The target was Sperm flagellar protein 2-like, from Eumetazoa; the sequence shown may be one domain of it.

Target sequence: MSEILCQWLNQELKVSRTVSPKSFAKAFSSGYLIGEVLHKFELQDDFSEFSESRVSSAKLNNFSRLEPTLHLLGVQFDQNVAHSIITEKPGAATKLLYQLYIALQKKKKSGLTGMEMQTMQPPTNLRLQNMKSDAFREAST

Starting binder sequence: SRRRREEEIERRMREAEEEFAEFRADYIAQGPPSGEQLRDMRDFFRDYMRRLRARLEAEFAAQ

Predicted structure:
């Protein structure tokens, strides 16, 4: 499973550290690379405040900064998840990164379509409005 | 040989299937996923397996 995510991270996103299945838990234990992924999607404006330090307080600070963004993306995240990742519990980082991948792929598709259509056609496009209205009404009803 | 290369590709594909089965089992054990979450997993794995085979075939053809 982690091999699958490593290809996305290394080849598509080109994160600053090459990640392997053997190094996956350690590579994500600080939360720094998670912040980098979110920053590449323009979702983590405070990435300059993230630390690569291995000190526990630095790792906890990174995860504290990630929490609002992860919640907005619908990723299961709380203090217990953060602790599991910091301590490199088998599968903990993989589970978080899988959820992040799914959420980011869905947001990229939705965000690009919505922003692109609204921005490029100042007079409201009825097709675009109908598509958004149907989705919004379905969620609201 | 070609046969040996194909056997190695199939071995690598089986290993990926086993890893995914373990991940899926762990995911379900932590609570029942929604139908959407299960479809997302199926689609993720299917797409990855397709890309993995293509990559392995290209790598071995280049050797």
């Amino acid at each position: 499973m982690s091999e699958i995510l490593c290809q996305w991270l290394n080849q598509e996103l080109k994160v600053s550290r090459t990640v392997s299945p053997k190094s996956f838990a350690k590579a994500f234990s600080s939360g720094y690379l998670i912040g980098e992924v979110l920053h590449k999607f323009e979702l983590q404006d405070d990435f300059s405040e993230f630390s690569e330090s291995r000190v526990s307080s630095a790792k906890l600070n990174n995860f504290s900064r990630l929490e609002p963004t992860l919640h907005l993306l619908g990723v299961q995240f709380d203090q217990n998840v953060a602790h599991s990742i910091i301590t490199e519990k088998p599968g903990a980082a993989t589970k978080l990164l899988y959820q992040l991948y799914i959420a980011l792929q869905k947001k990229k598709k939705s965000g690009l379509t919505g922003m692109e259509m609204q921005t490029m056609q100042p007079p409201t496009n009825l097709r675009l409005q109908n598509m958004k209205s149907d989705a919004f009404r379905e969620a609201s009803t | 040989s070609r046969r040996r290369r194909e056997e190695e590709i199939e071995r690598r594909m089986r290993e990926a299937e086993e890893e995914f089965a373990e991940f899926r089992a762990d995911y379900i054990a932590q609570g029942p996923p929604s139908g959407e979450q299960l479809r997302d997993m199926r689609d993720f794995f299917r797409d990855y397996m397709r890309r993995l085979r293509a990559r392995l075939e290209a790598e071995f053809a280049a050797q």

The structures described here were computed, and so were the binding outcomes, which were judged from the interfaces in those predicted structures; nothing was measured.

Step 1 combined two swaps in the starting binder, F23V on helix 1 and R51G on helix 2. On this prediction, the pair would make binding much weaker, and the baseline stayed as it was. In the starting binder, Phe23 lay against the target's Met1, Thr94, Lys95 and Tyr98, while Arg51 formed a salt bridge with the target's Glu12. The model did not settle on a trustworthy pose for the variant, so its new contacts could not be read. Valine is smaller than phenylalanine and has no ring, and glycine has no charge to offer Glu12, so both old interactions were probably compromised; the shares of the two swaps could not be separated.

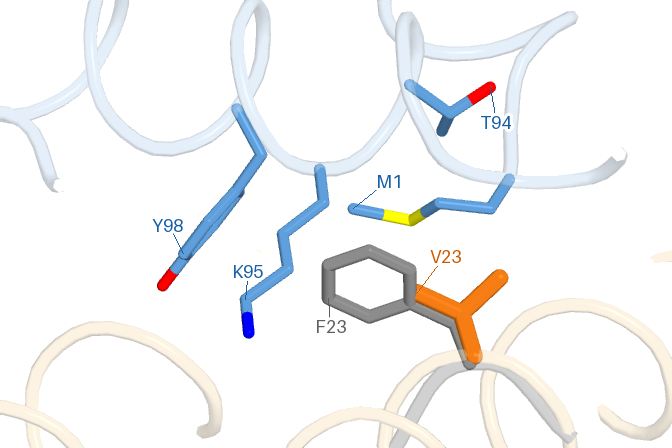
Close-up of F23V laid onto the earlier design's pose, with the old side chain in gray, the new one in orange and the target's Met1, Thr94, Lys95 and Tyr98 in blue. Each close-up shows one of several predicted models, with close polar atoms joined by dashes; the text follows the consensus of the predictions, so the two can differ.

Step 2 paired R12V on helix 1 with D40N on helix 2. It seems that these swaps, when placed in the baseline, were unfavorable to predicted binding, by a plain margin, and neither was kept. Arg12 had no steady contact with the target. Asp40 touched the target's Ile102 and formed a salt bridge with its Lys106. No reliable pose emerged for the variant. Asparagine is close to aspartate in size but carries no charge, so a lost attraction to Lys106 may have contributed, though R12V was not tested apart from it.

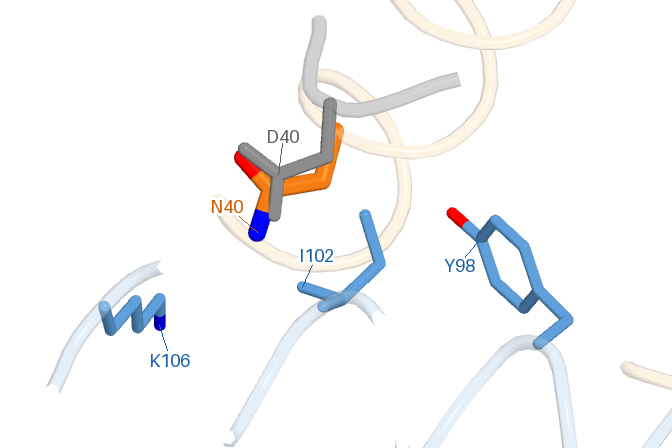
Close-up of D40N, with the target's Tyr98, Ile102 and Lys106 drawn.

Step 3 made a single swap on helix 2, M41W. Owing to M41W, the modelled complex weakened, again by a plain margin, and the baseline was unchanged. Met41 had lain against the target's Tyr98 and had also hydrogen-bonded to it through its own backbone. The tryptophan variant gave no dependable pose, so the fate of either contact was unknown. One possible reason is that the much larger side chain was hard to accommodate where methionine had sat.

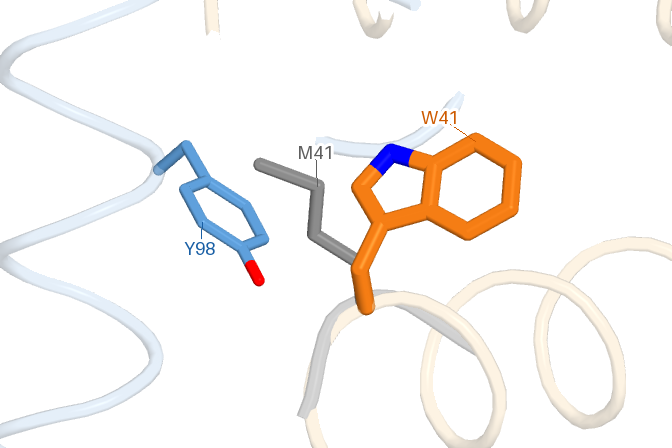
Close-up of M41W laid onto the earlier design's pose, with the target's Tyr98 drawn.

Step 4 joined Y27I on helix 1 to Q37Y on helix 2. In comparison to the baseline, the binder carrying both showed a large predicted loss of affinity for the target, and it was set aside. Tyr27 had rested against the target's Tyr98, and Gln37 had made only slight contact with that same residue. The variant's pose was too uncertain to show what replaced these contacts. Isoleucine gave up an aromatic ring beside Tyr98, which may have mattered, but the pair did not show which swap did the harm.

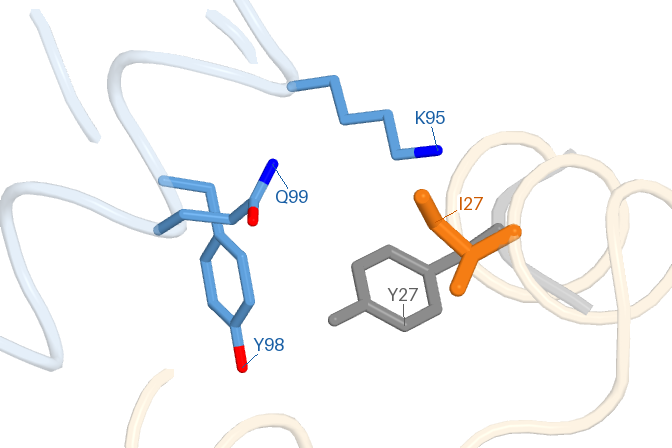
Close-up of Y27I laid onto the earlier design's pose, with the target's Lys95, Tyr98 and Gln99 drawn.

Step 5 changed two neighboring parts of helix 2, with Y48L and R51K. With both in place, the binder was expected to bind the target far more readily, and this version became the new baseline. Tyr48 had touched the target's Ile4 and Gln7; Leu48 instead met Ile4, Trp8 and Tyr101. Lys51 kept the salt bridge to the target's Glu12 and also lay against Gln7 and Glu12. Elsewhere, the binder's Phe45 and Met49 gained contact with Ile4, and Leu52 with Glu3, while Tyr27 lost its contact with Tyr98. The likely benefit was a broader nonpolar surface around Ile4, with the positive charge opposite Glu12 retained. Since the swaps came together, neither could be credited alone.

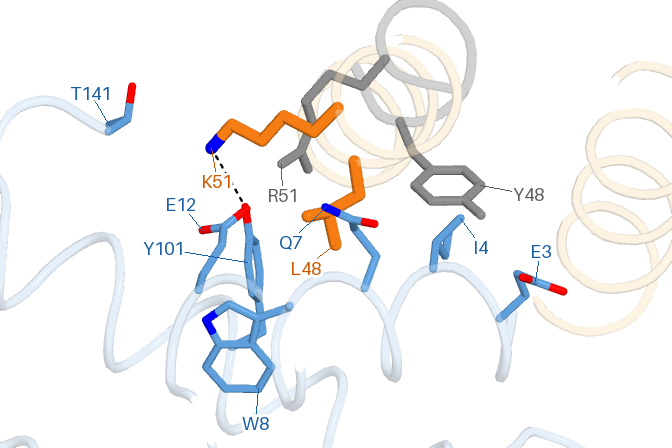
Close-up of Y48L and R51K, with the target's Ile4, Gln7, Trp8, Glu12 and Tyr101 among the residues drawn.

Step 6 returned to position 41 in this new baseline, with M41F. Following M41F, the predicted complex with the target was much less stable, and methionine was retained. Phe41 still lay against the target's Tyr98, but the backbone hydrogen bond made by Met41 was no longer seen. Phe20 gained contact with the target's Met1, and Tyr27 with Lys95 and Tyr98. Against that, Phe45 lost Ile4, and Leu48 lost Trp8 and Tyr101. The stiffer aromatic side chain may have fitted less well here, at the expense of neighboring contacts.

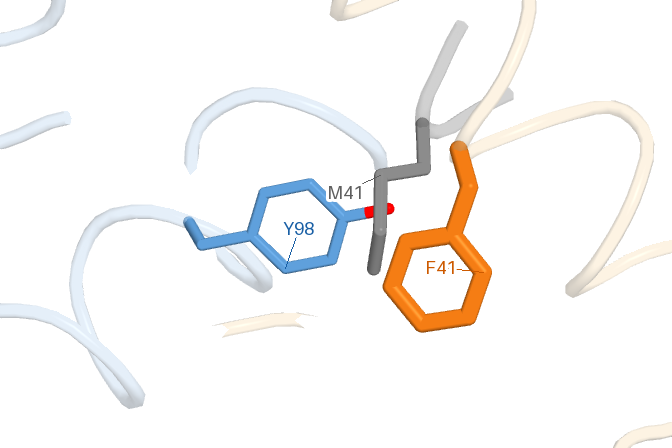
Close-up of M41F, with the target's Tyr98 drawn.

Step 7 tested F23I alone on helix 1. On this prediction, F23I would make binding much weaker, so the baseline kept its phenylalanine. Phe23 touched the target's Met1, Thr94 and Tyr98 in this design. The isoleucine variant had no pose firm enough for its contacts to be trusted. Isoleucine is also nonpolar, so the loss of the aromatic ring was a more plausible reason than a change in polarity.

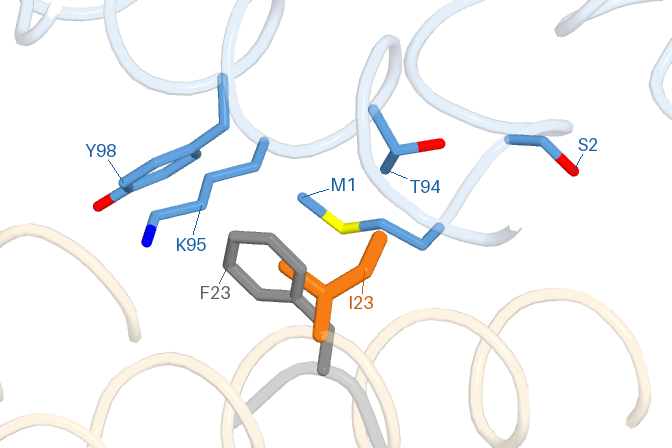
Close-up of F23I laid onto the earlier design's pose, with the target's Met1, Thr94 and Tyr98 among the residues drawn.

Step 8 placed F44I and L48N together on helix 2. It seems that the pair, when placed in the baseline, was strongly unfavorable to predicted binding, and it was not carried forward. Phe44 had reached the target's Met1, Ile4, Leu5, Tyr98 and Tyr101; Ile44 touched only Ile102. Asn48 kept Ile4 and Tyr101 and gained hydrogen bonds to Tyr98 and Tyr101, but lost Trp8. The binder also shifted on the target, losing the contacts of Glu36 with Lys106 and of Asp40 with Ile102, and bringing Glu15 near the like-charged Glu3. The smaller, ringless side chain at position 44 probably filled the nonpolar site less fully, and the new hydrogen bonds did not make up for the combined losses.

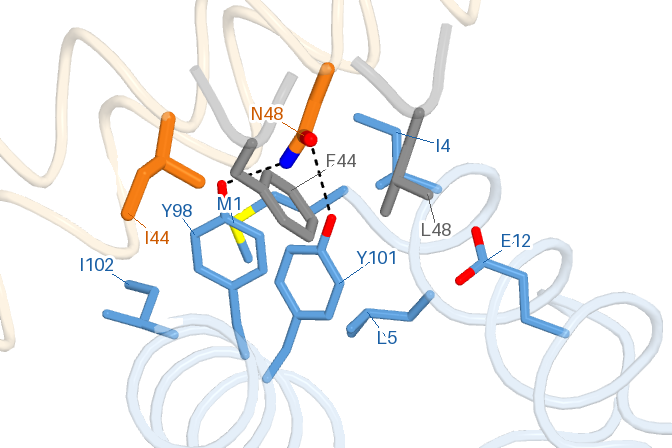
Close-up of F44I and L48N, with the target's Met1, Ile4, Leu5, Tyr98 and Tyr101 among the residues drawn.

Step 9 combined F23L on helix 1 with E36D on helix 2. Owing to the two swaps, the modelled complex weakened greatly, and the baseline stood. Phe23 had its contacts with the target's Met1, Thr94 and Tyr98, and Glu36 formed a salt bridge with Lys106. Neither replacement could be placed with confidence. Leucine lacks the aromatic ring, and aspartate is a shorter acid than glutamate; either difference could have contributed.

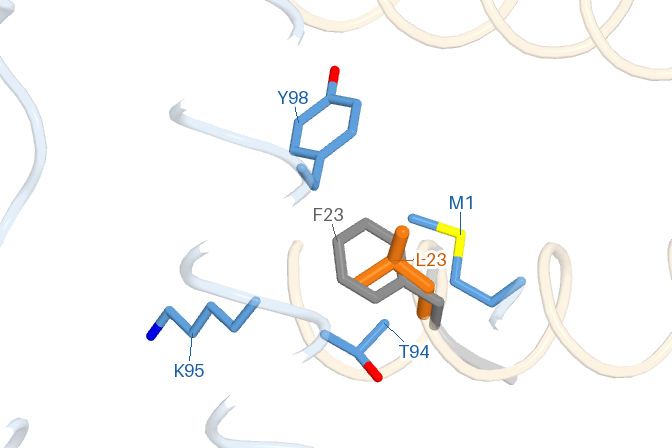
Close-up of F23L laid onto the earlier design's pose, with the target's Met1, Thr94, Lys95 and Tyr98 drawn.

Step 10 put E36D together with K51H, both on helix 2. In comparison to the baseline, the binder carrying them showed a large predicted loss of affinity for the target, and both were dropped. Asp36 made no steady contact, whereas Glu36 had bridged to the target's Lys106. His51 touched Ile4 and Gln7 and hydrogen-bonded to Gln7, but the lysine's salt bridge with Glu12 was gone. The pose moved as well, and contacts from Glu19 to Met1, Phe45 to Ile4 and Leu48 to Trp8 disappeared. The loss of two charge pairs offered a reasonable, if shared, explanation.

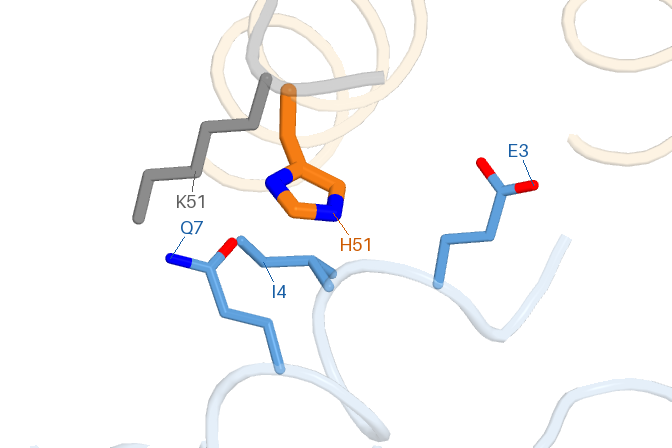
Close-up of K51H with the old binder laid onto the new pose, and the target's Glu3, Ile4 and Gln7 drawn.

Step 11 introduced D40S and R55M on helix 2. With this pair, the binder was expected to bind the target far less readily, and the baseline did not change. Asp40 had touched the target's Ile102 and bridged to Lys106, while Arg55 had hydrogen-bonded to Gln7 and lain against Gln11. The variant gave no pose that could be relied on. Serine is uncharged and methionine cannot replace arginine's polar interactions, so lost polar contacts were the likeliest common thread.

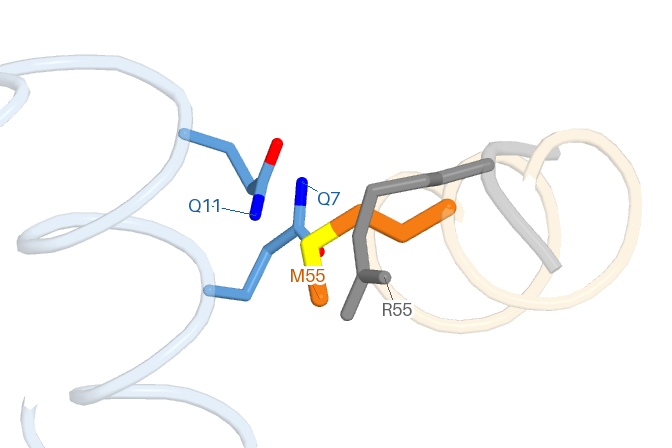
Close-up of R55M laid onto the earlier design's pose, with the target's Gln7 and Gln11 drawn.

Step 12 paired A16L on helix 1 with D40L on helix 2. Following these swaps, the predicted complex with the target was much less stable, and neither was adopted. Ala16 had only grazed the target's Met1 and Ile4; Asp40 had its contact with Ile102 and its salt bridge with Lys106. The new arrangement was not predicted confidently. Leucine could have met Ile102 but could not pair with the charge on Lys106, although the added bulk at position 16 may also have played a part.

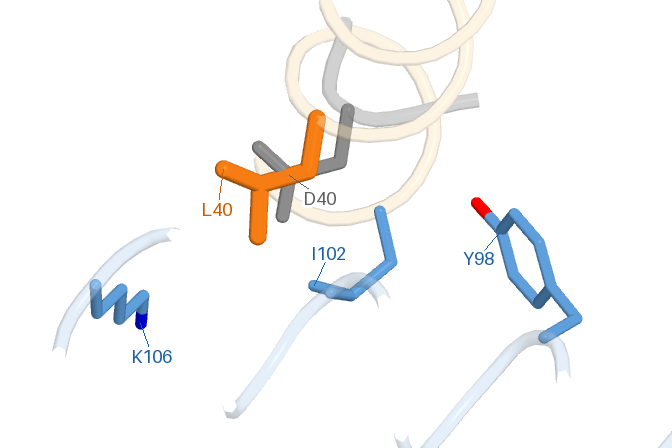
Close-up of D40L, with the target's Tyr98, Ile102 and Lys106 drawn.

Step 13 made two swaps on helix 1, A16Y and F20S. On this prediction, the pair would make binding much weaker, and the baseline was left alone. Both original residues sat at the margin of the interface: Ala16 came close to the target's Met1 and Ile4, and Phe20 to Met1, without substantial contact. With no trustworthy pose for the variant, the contacts did not explain so large an effect.

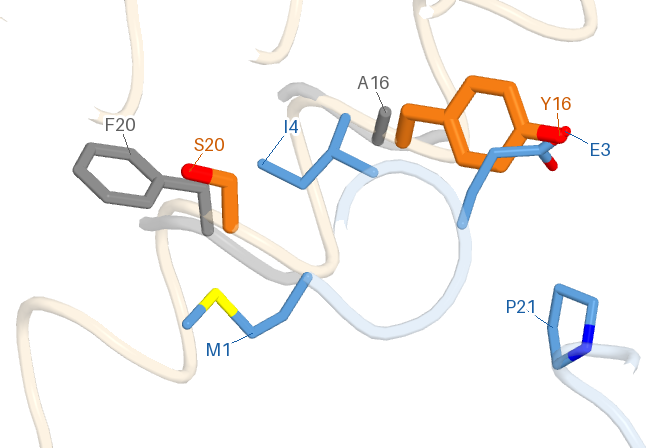
Close-up of A16Y and F20S laid onto the earlier design's pose, with the target's Met1, Glu3, Ile4 and Pro21 drawn.

Step 14 combined E36D with F44Y on helix 2. It seems that these swaps, when placed in the baseline, were strongly unfavorable to predicted binding, and they were not kept. Asp36 again had no steady contact in place of the salt bridge to the target's Lys106. Tyr44 touched Tyr101 and Gln105 and made a backbone hydrogen bond to Tyr101, but lost Met1, Ile4, Leu5 and Tyr98. The binder shifted, and Phe23, Asp40 and Met41 lost contacts with Thr94, Ile102 and Tyr98 respectively. Tyrosine kept the ring but added a polar hydroxyl, which may have suited this largely nonpolar site poorly.

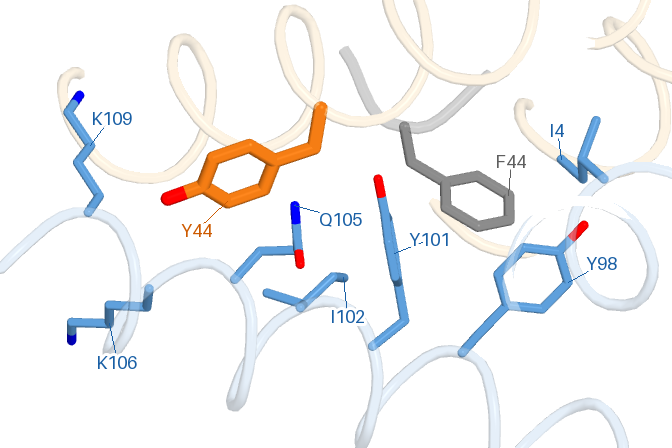
Close-up of F44Y, with the target's Ile4, Tyr98, Tyr101 and Gln105 among the residues drawn.

Step 15 brought together F23M on helix 1 and K51N on helix 2. Owing to this pair, the modelled complex weakened greatly, and the baseline remained in place. Phe23 had touched the target's Met1, Thr94 and Tyr98; Lys51 had lain against Gln7 and Glu12 and bridged to Glu12. No pose was firm enough to show the replacements' contacts. Methionine is sizable and nonpolar but not aromatic, and asparagine is uncharged, so each swap removed a feature that may have been useful.

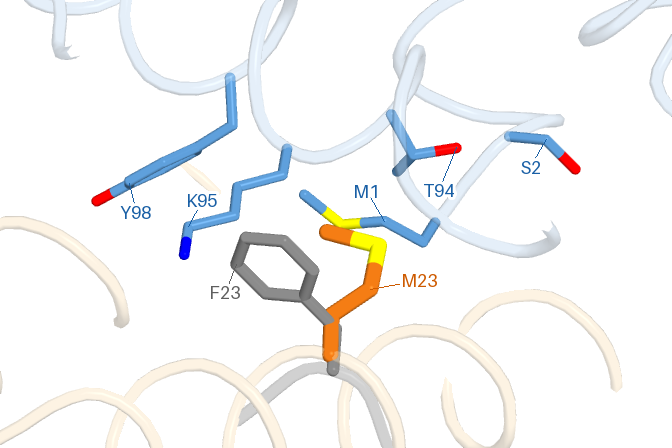
Close-up of F23M laid onto the earlier design's pose, with the target's Met1, Thr94, Lys95 and Tyr98 among the residues drawn.

Step 16 made one swap on helix 2, D47R. In comparison to the baseline, the binder carrying D47R showed a plain predicted gain in affinity for the target, and it became the new baseline. Asp47 had made no steady contact. Arg47 formed a salt bridge with the target's Glu12 and a hydrogen bond to Tyr101. Lys51 gave up its own contacts with Glu12, and Phe20 gained one with Met1. Replacing a negative charge with a positive one near Glu12 was the probable source of the gain, which here belonged to a single swap.

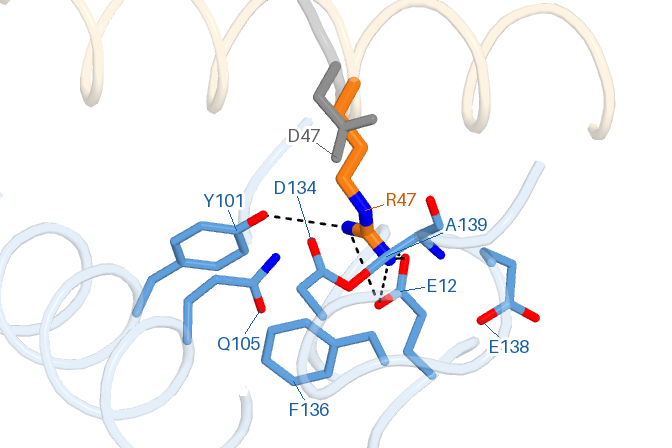
Close-up of D47R, with the target's Glu12 and Tyr101 among the residues drawn.

Step 17 tried M41F once more, now alongside Arg47. With M41F in place, the binder was expected to bind the target far less readily, and the baseline kept Met41. As before, methionine had lain against the target's Tyr98 and hydrogen-bonded to it through its backbone. This time the phenylalanine variant had no dependable pose. A poorer fit for the rigid ring remained a possible reason, but the contacts could not confirm it.

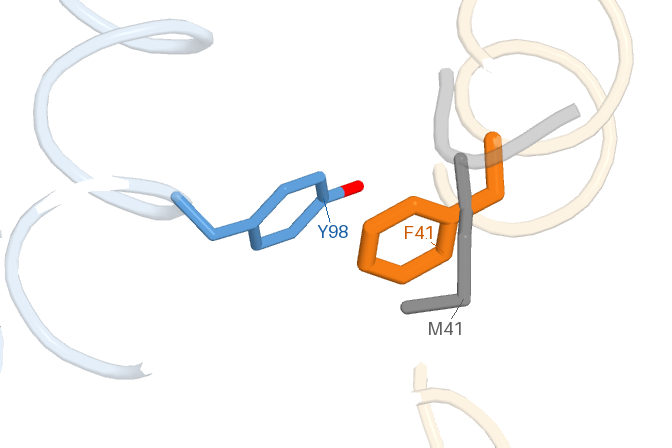
Close-up of M41F laid onto the earlier design's pose, with the target's Tyr98 drawn.

The best design overall was therefore the starting binder with Y48L, R51K and D47R, predicted to bind far better than the start and with a confidently modelled interface.

Final binder sequence: SRRRREEEIERRMREAEEEFAEFRADYIAQGPPSGEQLRDMRDFFRRLMRKLRARLEAEFAAQ

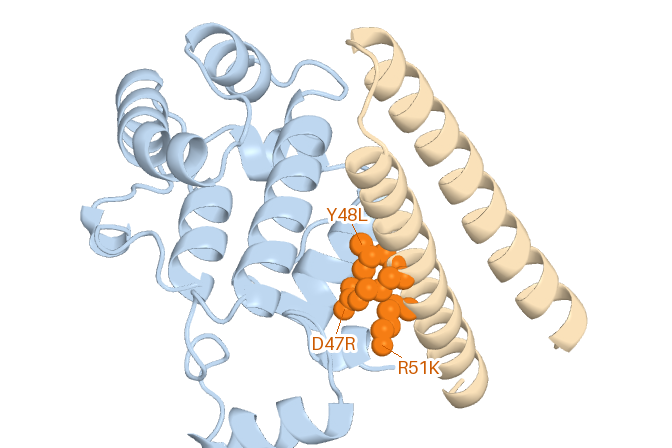
The whole final complex, with the target in pale blue, the binder in pale orange and the side chains that differ from the start as orange spheres.

Taken together, the predictions favored a binder with a nonpolar center and charges matched around it. Phe23 met the target's Met1, Thr94, Lys95 and Tyr98, and valine, isoleucine, leucine and methionine all fared much worse there; only isoleucine was tested alone, but the pattern favored an aromatic side chain. Phe44 sat among Met1, Ile4, Leu5, Tyr98 and Tyr101, where a ring without a polar group seemed best, although both replacements came with partners. Position 41, beside Tyr98, favored methionine over tryptophan or phenylalanine, each tested alone. Leu48 suited the area around Ile4, Trp8 and Tyr101, with the reservation that it arrived together with Lys51.

Around this center, the target's Glu12 called for a positive charge, best supported by Arg47; Lys51, which ended against Gln7, had less certain value of its own. The target's Lys106 called for acids, supplied by Asp40 and Glu36. Uncharged replacements at position 40 and the shorter aspartate at position 36 always accompanied losses, but never as single swaps. Arg55, which reached Gln7 and Gln11, was likewise tested only in a pair.

The predictions therefore advised against trimming the ring at position 23, adding polarity at position 44, placing an aromatic side chain at position 41, removing the acids that face Lys106, or leaving an acid near Glu12. The evidence on positions 12, 16, 20, 27 and 37 was weaker, because their swaps were never separated from others.